# A two-helix minibinder on a DegV family protein

The surface this binder covers runs from a group of helices onto a stretch of β-sheet, with nonpolar side chains lying among charged ones. It belongs to a DegV family protein with an EDD domain, from Coriobacteriales. All structures and binding effects described here are computed rather than measured.

Target sequence: MFRIVCDTLSDFPKEWCEAHDVHLVAMHLRGKYKDELDVLGVHPADVYVDLAAKGILRLSQPSAAEFMEVFNQLIDQSDDPIICITASSALVQVFDNAVAAAREVKKRCQVAVIDSKLVSAGEAMVVADLVHARQVGMSFEEAIEHVQQLIPRVTVLFITPPGAALYNHTRSNPLKRLRTIVDGWTGSYGFVAMDGRGHLTRVGHHGDQRLLAGRIARLMSLDAQREGPLRYIEVSVGFPRNLSILEKPLDTNEFTSTRSTVINASGSVAVALGLGAMGIAYAPVRYLVHESSETDPLKDLESLEREGLVAHADDNL

Starting binder, 63 residues: MDYFDDDDIDEFFALLSIFLSDSEKGKKLIERLKEKKDEDKEVYKERFKRILKVLGDDDDDDD

Backbone model:
């Protein structure tokens, strides 16, 4: 059975990863923090508090040595091959560092590093479907081919808060250009999409989030008409109750879609998109592993995340 | 601006050939993935066109 590694830009809580045998390599949070591991060290809820207090946070990617540490731990346990999914190489240098680590262990273990060209809920959809592929018994080569056919079918969209100040945090990434979305209007929400090269691209704006959500539902309806029923993941940066804005037009539309889960963004995604951002990733079901509700690896994500938050609160007492 | 000109080349496929070893299964997989590369580019282009049409600042489709 192949093993799965991904970075923390996938937004997965560590508890879900532990439950599903997914191994995380963390982004680093700096600035207000000296150097903290996103997800594995500092909990995303603490990052939201710091952002609300206007703390200055910066991101840096995990090193090749950090990927190599995780690969070596897995190789010490088994000769089974490794599939490593990374966030878009156009956003951060995570992919290049994972590749460098994979080269160092090549003689001991097969490690396939896959640039998802996605982030957040989009990367999460790919990783979750890779977990599902393993559950149904796909081989290492079959799972790689499956993920590669899925990736170009995943759509990722974000509604980002007004104000240029929140976007300036992401421009401090010196190793990759993260497109900073500068909203020139303090009253305008931004539309952000992943383009075909894996860049986050501002495609529009509006003062009313409800109109933006309605247009997202229209896009999903058109995609479902062409390719059949959709599955989707929603993501929230600090305000999960705001996801009702996205859900309302989805509930009243004439197409078939199913929500796999809601994810609370990692600290790194929160720094990159801003507190109050929300998003959706979706793909036609036909490109996903054939599933029943009992085999869906995302089915337990919300409950595992809730358990982790309770444990975090207890540790702070 | 052309959002599709800068496909990172075959860096990804070159890396797969390094990591899949010299096995015949790995070589065949790489060949199948290479054959799908142009199809994937069209998928990305068509999707982003739809995104811009529905979500972009220009809401009017005057044809």
């Amino acid at each position: 059975m192949f093993r799965i590694v991904c970075d923390t830009l996938s937004d997965f809580p560590k508890e879900w990863c532990e439950a599903h045998d997914v191994h995380l390599v963390a982004m680093h949070l700096r600035g207000k923090y000296k150097d903290e591991l996103d997800v594995l060290g500092v909990h995303p809820a603490d990052v939201y508090v710091d952002l609300a207090a206007k703390g200055i946070l910066r991101l840096s990617q995990p090193s090749a040595a950090e990927f190599m540490e995780v690969f070596n731990q897995l190789i010490d346990q088994s000769d089974d091959p490794i599939i490593c999914i990374t966030a878009s190489s156009a956003l951060v240098q995570v992919f290049d560092n994972a590749v460098a680590a994979a080269r160092e262990v090549k003689k001991r273990c097969q490690v396939a590093v896959i640039d998802s060209k996605l982030v957040s809920a989009g990367e999460a959809m790919v990783v979750a479907d890779l977990v599902h592929a393993r559950q149904v018994g796909m081989s290492f080569e079959e799972a790689i081919e499956h993920v590669q056919q899925l990736i170009p079918r995943v759509t990722v969209l974000f509604i980002t808060p007004p104000g240029a100040a929140l976007y300036n945090h992401t421009r401090s990434n010196p190793l990759k250009r993260l497109r900073t979305i500068v909203d020139g209007w303090t009253g305008s929400y931004g539309f952000v999409a992943m383009d075909g090269r894996g860049h986050l691209t501002r495609v529009g704006h509006h003062g009313d989030q409800r109109l933006l959500a309605g247009r997202i539902a229209r896009l999903m309806s058109l995609d479902a008409q062409r390719e059949g029923p959709l599955r989707y993941i929603e993501v929230s940066v600090g305000f999960p109750r705001n996801l009702s804005i996205l859900e309302k037009p989805l509930d009243t539309n004439e197409f078939t879609s199913t929500r796999s889960t809601v994810i609370n963004a990692s600290g790194s995604v929160a720094v990159a998109l801003g507190l109050g951002a929300m998003g959706i990733a979706y793909a036609p079901v036909r490109y996903l592993v054939h599933e029943s509700s009992e085999t869906d690896p995302l089915k337990d994500l919300e409950s595992l995340e809730r358990e982790g938050l309770v444990a975090h609160a207890d540790d702070n007492l | 601006m052309d959002y599709f000109d800068d496909d990172d080349i075959d860096e990804f496929f070159a890396l797969l050939s390094i990591f899949l070893s010299d096995s015949e299964k790995g070589k065949k997989l790489i060949e199948r993935l290479k054959e799908k590369k142009d199809e994937d580019k069209e998928v990305y282009k068509e999707r982003f066109k739809r995104i811009l049409k529905v979500l972009g600042d220009d809401d009017d489709d005057d044809d």

The binder's second helix makes most of the initial contacts, passing the target's Glu145 and Pro152 before reaching the sheet at Leu157 and Val203. An acidic tail follows. Every mutation is in the binder, and each candidate is built from, and compared with, the best design so far.

## The second helix and the tail

The first candidate changes aspartate 40 and aspartate 60 to phenylalanine, and predicted affinity increases. Asp40 touched only the target's Pro152, whereas Phe40 also lies against Gln148 and Gln149. In the tail, Phe60 finds the target's Val203, where the aspartate had no steady partner. Covering more surface with nonpolar rings plausibly outweighs the contacts that binder Val54 and Asp57 lose, though either ring could be responsible. Both are carried forward.

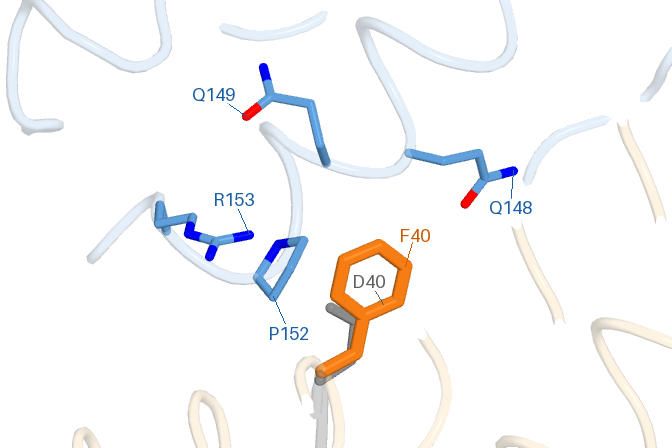
Aspartate 40 to phenylalanine beside Gln148, Gln149 and Pro152, with the old side chain gray, the new one orange and target residues blue. Dashes in these pictures mark polar contacts in a single prediction; only those that persist from model to model count as bonds in the text.

Leucine 55 to serine, with aspartate 63 to proline, is predicted to be harmless but no improvement, so neither is kept. Leu55 rested on the target's Leu157, Phe191, Arg215 and Ile216. Serine retains Phe191 and forms hydrogen bonds with the backbone of Val203 and, through its own backbone, with Arg215, perhaps making up for the lost packing. Residue 63 has no steady contact in either form.

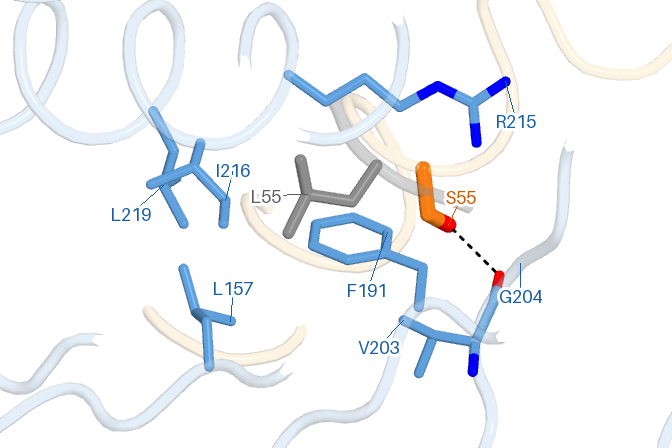
Leucine 55 to serine, with the target's Leu157, Phe191, Val203 and Arg215.

The candidate pairing isoleucine 51 to methionine with leucine 55 to lysine ranks far lower. Ile51 sat on the target's Leu157, Ala193 and Val203, next to Leu55. The variant cannot be placed reliably, so its contacts are unknown. A longer chain at 51 may not fit, and a charge at 55 may be costly among nonpolar neighbours.

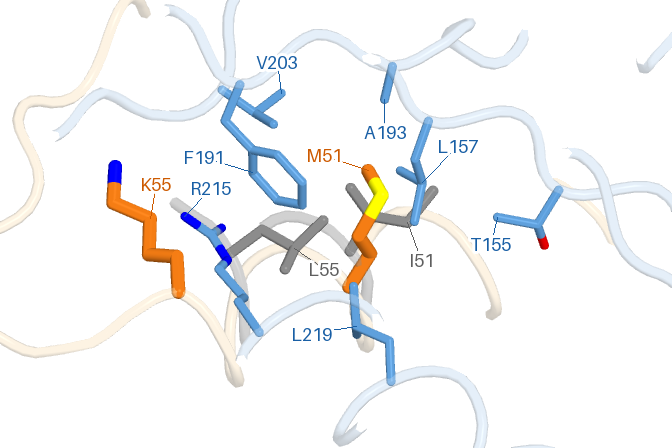
Isoleucine 51 to methionine and leucine 55 to lysine, near the target's Leu157, Phe191, Ala193 and Val203.

Predicted affinity decreases sharply with lysine 25 to methionine and valine 54 to tryptophan. Lys25 lay against the target's Glu141, and Val54 against Arg218 and Leu219. No dependable bound structure emerges. The bulky indole could crowd the target helix, but removing a positive charge beside Glu141 may also matter.

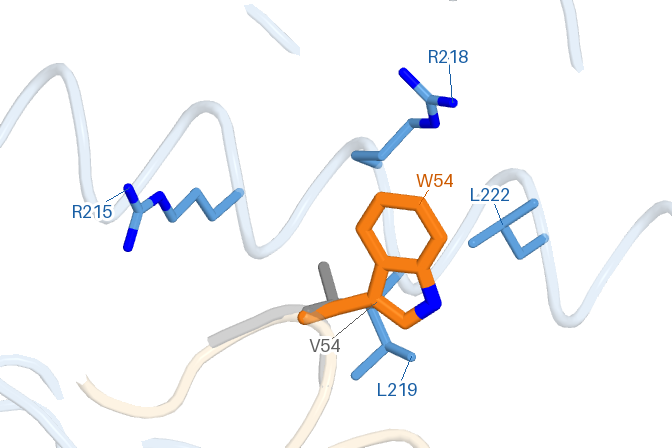
Valine 54 to tryptophan beside the target's Arg215, Arg218, Leu219 and Leu222.

Isoleucine 51 to phenylalanine, made alone, is expected to hurt greatly. The model no longer settles on a binding arrangement. Since both side chains are hydrophobic, the likely problem is shape: the space over the target's Leu157, Ala193 and Val203 seems too tight for a ring.

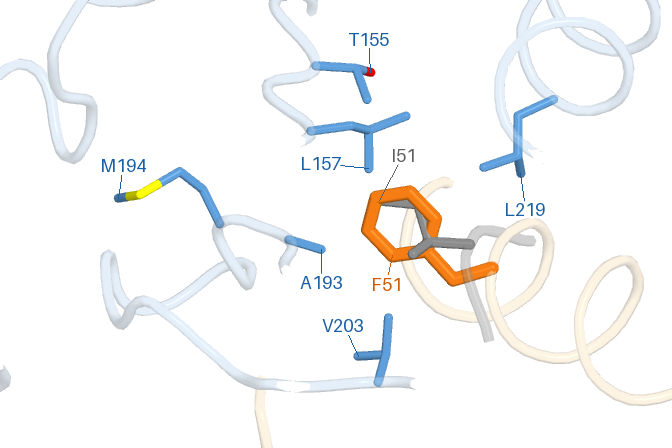
Isoleucine 51 to phenylalanine, with the target's Leu157, Ala193 and Val203.

## The first helix and the tail

Phenylalanine 19 to leucine is predicted to be helpful and is carried forward. The ring touched the target's Val99, Ala102 and Val113; leucine keeps the latter two and trades Val99 for Arg103. Binder Tyr3 and Phe4 also gain contacts with the target loop around Gly196, while Phe40 loses Gln148. The smaller side chain may let the first helix seat more comfortably.

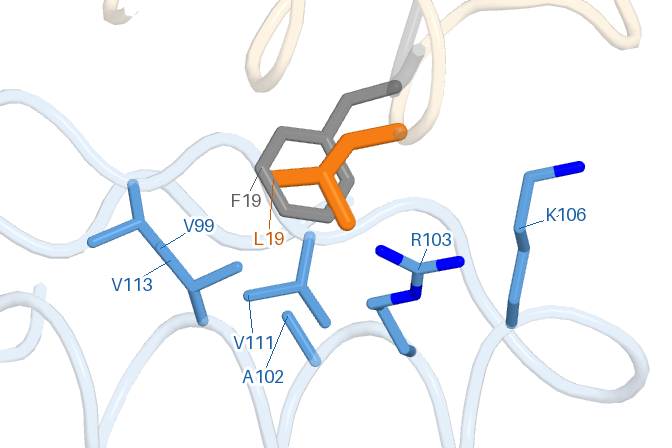
Phenylalanine 19 to leucine among the target's Val99, Ala102, Arg103 and Val113.

With phenylalanine 60 to tyrosine, predicted affinity is essentially unchanged, and Phe60 stays. In the best design so far, this ring no longer holds a steady target contact, and tyrosine finds none either. The added hydroxyl apparently has nothing to engage.

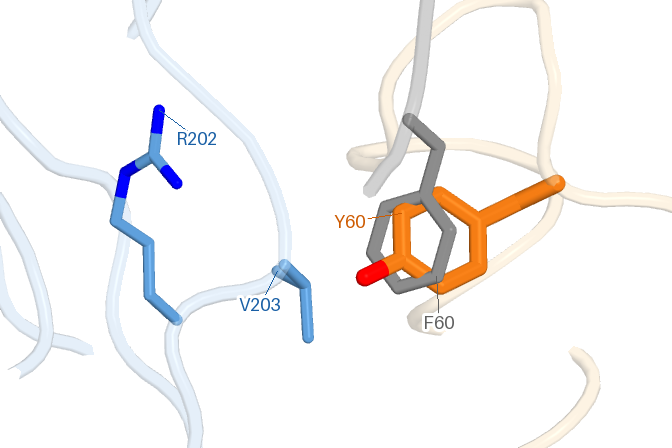
Phenylalanine 60 to tyrosine near the target's Arg202 and Val203, with the old binder laid onto the new pose.

Leucine 20 to methionine and phenylalanine 40 to glutamine together rank about level and are not adopted. Leu20 touched the target's Phe140, and the flexible methionine also reaches Gln110 and Ile144. Gln40 keeps Pro152 but gives up Gln149. A gain at one site could be masking a loss at the other, or both could be neutral.

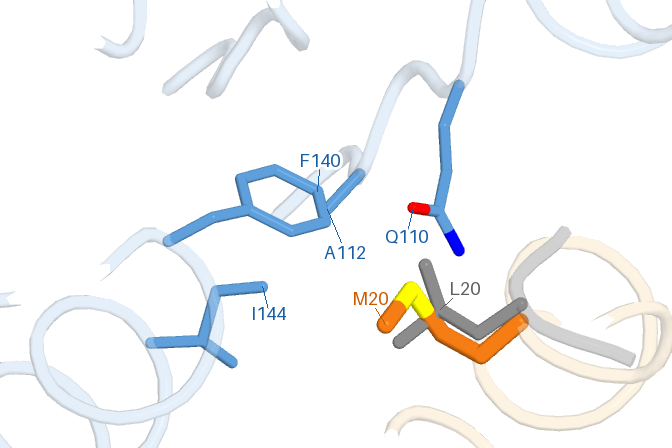
Leucine 20 to methionine, with the target's Gln110, Phe140 and Ile144.

On its own, leucine 20 to phenylalanine ranks lower. The ring adds the target's Ile144 to the existing Phe140 contact, but binder Phe12 comes away from Phe95, Ile114 and Asp115. A rigid ring may shift the first helix in a way that methionine does not, so that a local gain costs packing elsewhere.

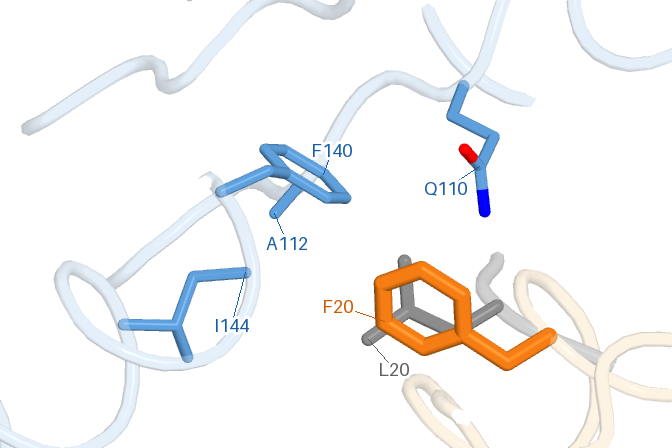
Leucine 20 to phenylalanine beside the target's Phe140 and Ile144.

## Contacts along both helices

Combining isoleucine 51 to leucine with aspartate 61 to serine is predicted to be very harmful. Ile51 packed against the target's Leu157 and Ala193, while leucine only grazes Ala193, Val203 and Leu219. Binder Tyr3 and Phe4 also lose contacts with the target loop. Residue 61 has no steady partner before or after, so suspicion falls on position 51, where moving the branch away from the β-carbon may spoil the fit.

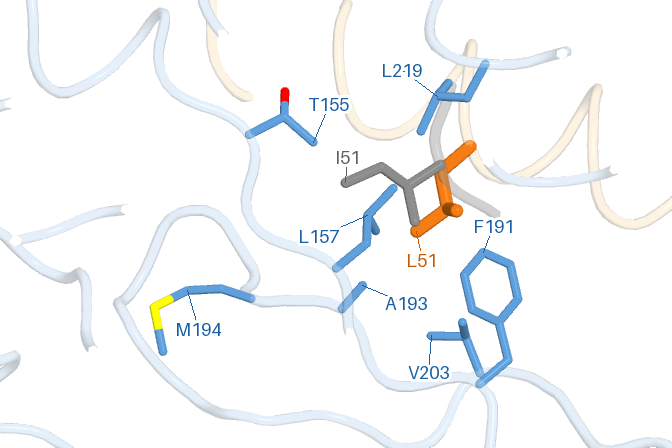
Isoleucine 51 to leucine, with the target's Leu157, Ala193, Val203 and Leu219.

Aspartate 22 to tryptophan plus leucine 33 to phenylalanine ranks much lower. Asp22 formed a salt bridge with the target's Lys106; tryptophan makes no lasting contact, and binder Ser21 loses its hydrogen bond to the same lysine. Phe33 keeps the target's Gln148 but not Glu145, both of which leucine touched. Either the broken polar anchor or the larger ring could explain the drop.

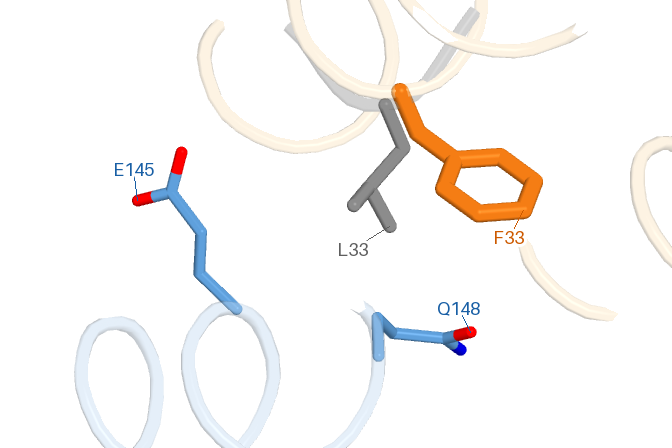
Leucine 33 to phenylalanine next to the target's Glu145 and Gln148.

When leucine 33 to phenylalanine is joined by leucine 55 to tyrosine, predicted affinity decreases steeply. The leucines lay on the target's Glu145 and Gln148, and on Leu157, Phe191 and Arg215, respectively. The variant's placement is too uncertain to read contacts from, but an aromatic ring may be too large for either site.

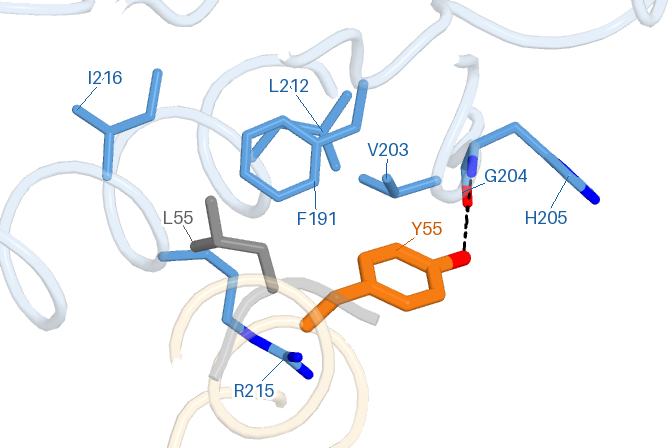
Leucine 55 to tyrosine, with the target's Phe191, Val203, Arg215 and Ile216.

Phenylalanine 12 to aspartate, together with isoleucine 51 to valine, is expected to help. Phe12 packed on the target's Phe95, Ile114, Asp115 and Gln148. Aspartate instead forms salt bridges with Lys117 and Arg171, which plausibly outweigh the like charge of nearby Asp115. Val51 preserves β-branching but only brushes the target around Leu157 and Ala193, and binder Phe60 now meets Arg215. The credit cannot be divided, and both mutations are carried forward.

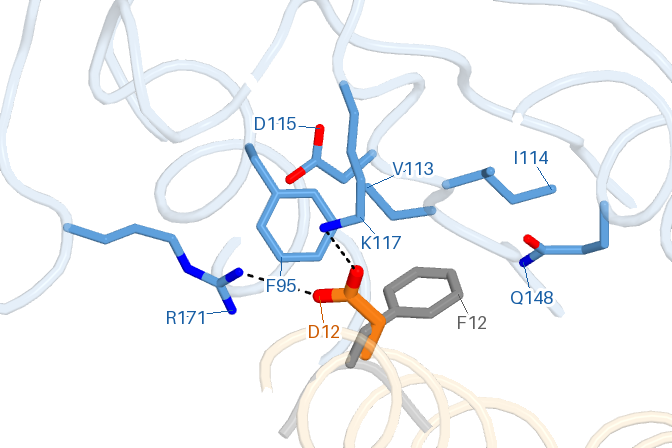
Phenylalanine 12 to aspartate among the target's Phe95, Asp115, Lys117 and Arg171.

A candidate carrying leucine 33 to phenylalanine and phenylalanine 40 to serine ranks far lower, with no trustworthy model of the complex. Serine is probably too short to cover the target's Gln149 and Pro152 as Phe40 did. However, every candidate with Phe33 has fared badly, which casts suspicion on that ring beside the target's Glu145 and Gln148, although it is never tested alone.

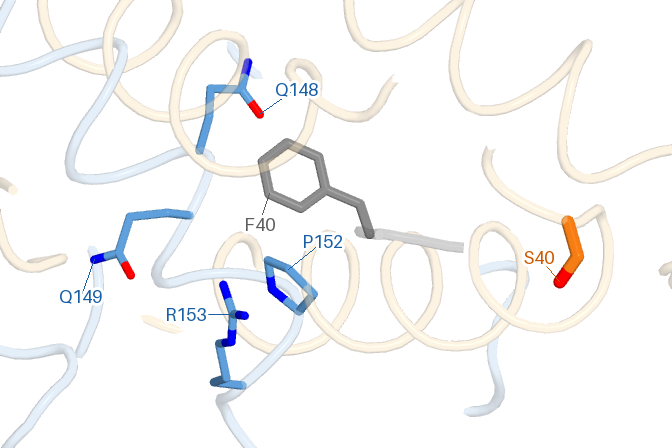
Phenylalanine 40 to serine near the target's Gln149 and Pro152, with the variant laid onto the earlier design's pose.

Leucine 19 to threonine with aspartate 61 to histidine is expected to hurt badly. Threonine leaves the leucine's partners on the target, Ala102, Arg103 and Val113, to touch Ala112 and hydrogen-bond to the backbone of Val111. Binder Ser21 and Asp22 both let go of the target's Lys106. Residue 61 remains without a steady contact, so the small polar residue at 19 is the likelier cause.

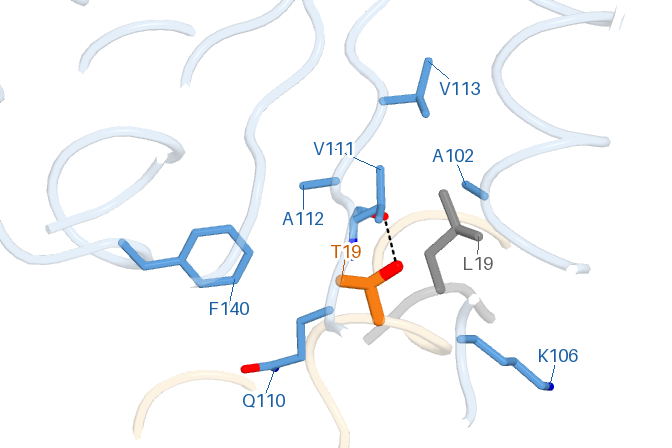
Leucine 19 to threonine, with the target's Ala102, Lys106, Val111, Ala112 and Val113.

Arginine 50 to methionine and valine 54 to proline are, as a pair, predicted to be severely harmful. Arg50 made a salt bridge with the target's Asp223, while Val54 packed on Arg218 and Leu219 and made a backbone hydrogen bond to Arg215. The variant has no well-defined position on the target. Methionine cannot form the salt bridge, and proline, lacking an amide hydrogen, may distort the binder's helix.

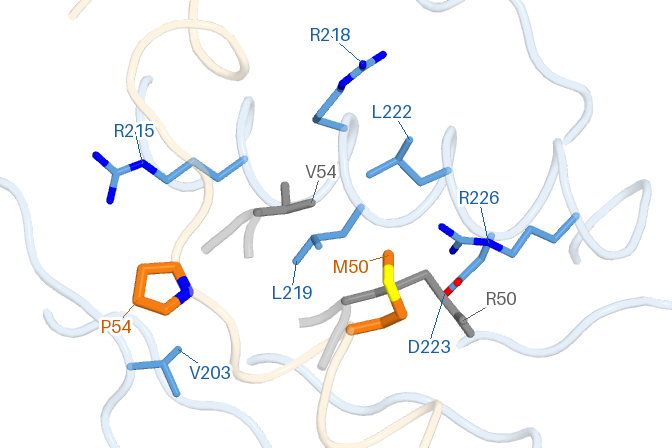
Arginine 50 to methionine and valine 54 to proline, near the target's Arg215, Arg218, Leu219 and Asp223.

## The amino terminus

Aspartate 2 to lysine leaves the ranking much as it was and is not kept. Asp2 hydrogen-bonded to the target's Arg197 through its backbone, whereas lysine only skims that residue. The charge here seems to matter little, perhaps because the original contact did not use the side chain.

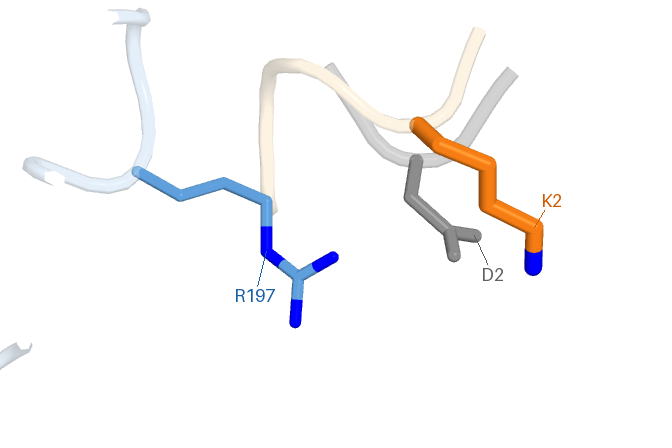
Aspartate 2 to lysine beside the target's Arg197.

## What the target asks of a binder

The best design overall carries Asp12, Leu19, Phe40, Val51 and Phe60. It ranks far higher than the starting binder, and its interface is predicted with confidence.

Final sequence: MDYFDDDDIDEDFALLSILLSDSEKGKKLIERLKEKKDEFKEVYKERFKRVLKVLGDDDFDDD

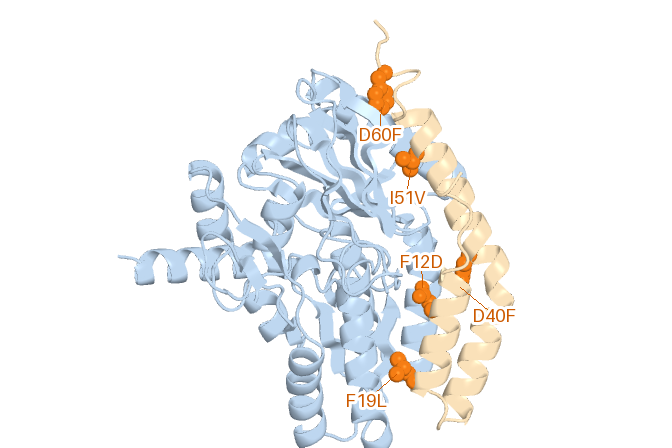
The final complex, with the target pale blue, the binder pale orange and side chains that differ from the start as orange spheres.

The predictions favor compact side chains where the second helix crosses the target's sheet. Binder position 51, near the target's Leu157 and Ala193, suits β-branched valine or isoleucine. Val54 and Leu55 cover the adjoining target surface at Leu219 and Phe191, although serine is tolerated at 55. Along the first helix, leucine is favored at 19, and leucine or methionine at 20.

Aromatic rings appear better placed at 40, over the target's Gln149 and Pro152, and at 60, though glutamine is tolerated at 40 and the tail's contacts vary between models. The favored design also pairs charges, setting binder Asp12 against the target's Lys117 and Arg171, Asp22 against Lys106, and Arg50 against Asp223.

The clearest things to avoid are phenylalanine at 51 and, less severely, at 20. Evidence from paired mutations also argues against leucine or methionine at 51, threonine at 19, rings at 22, 33, 54 or 55, lysine at 55 and proline at 54. On this surface, the predictions favor matching shape and charge over simply adding hydrophobic bulk.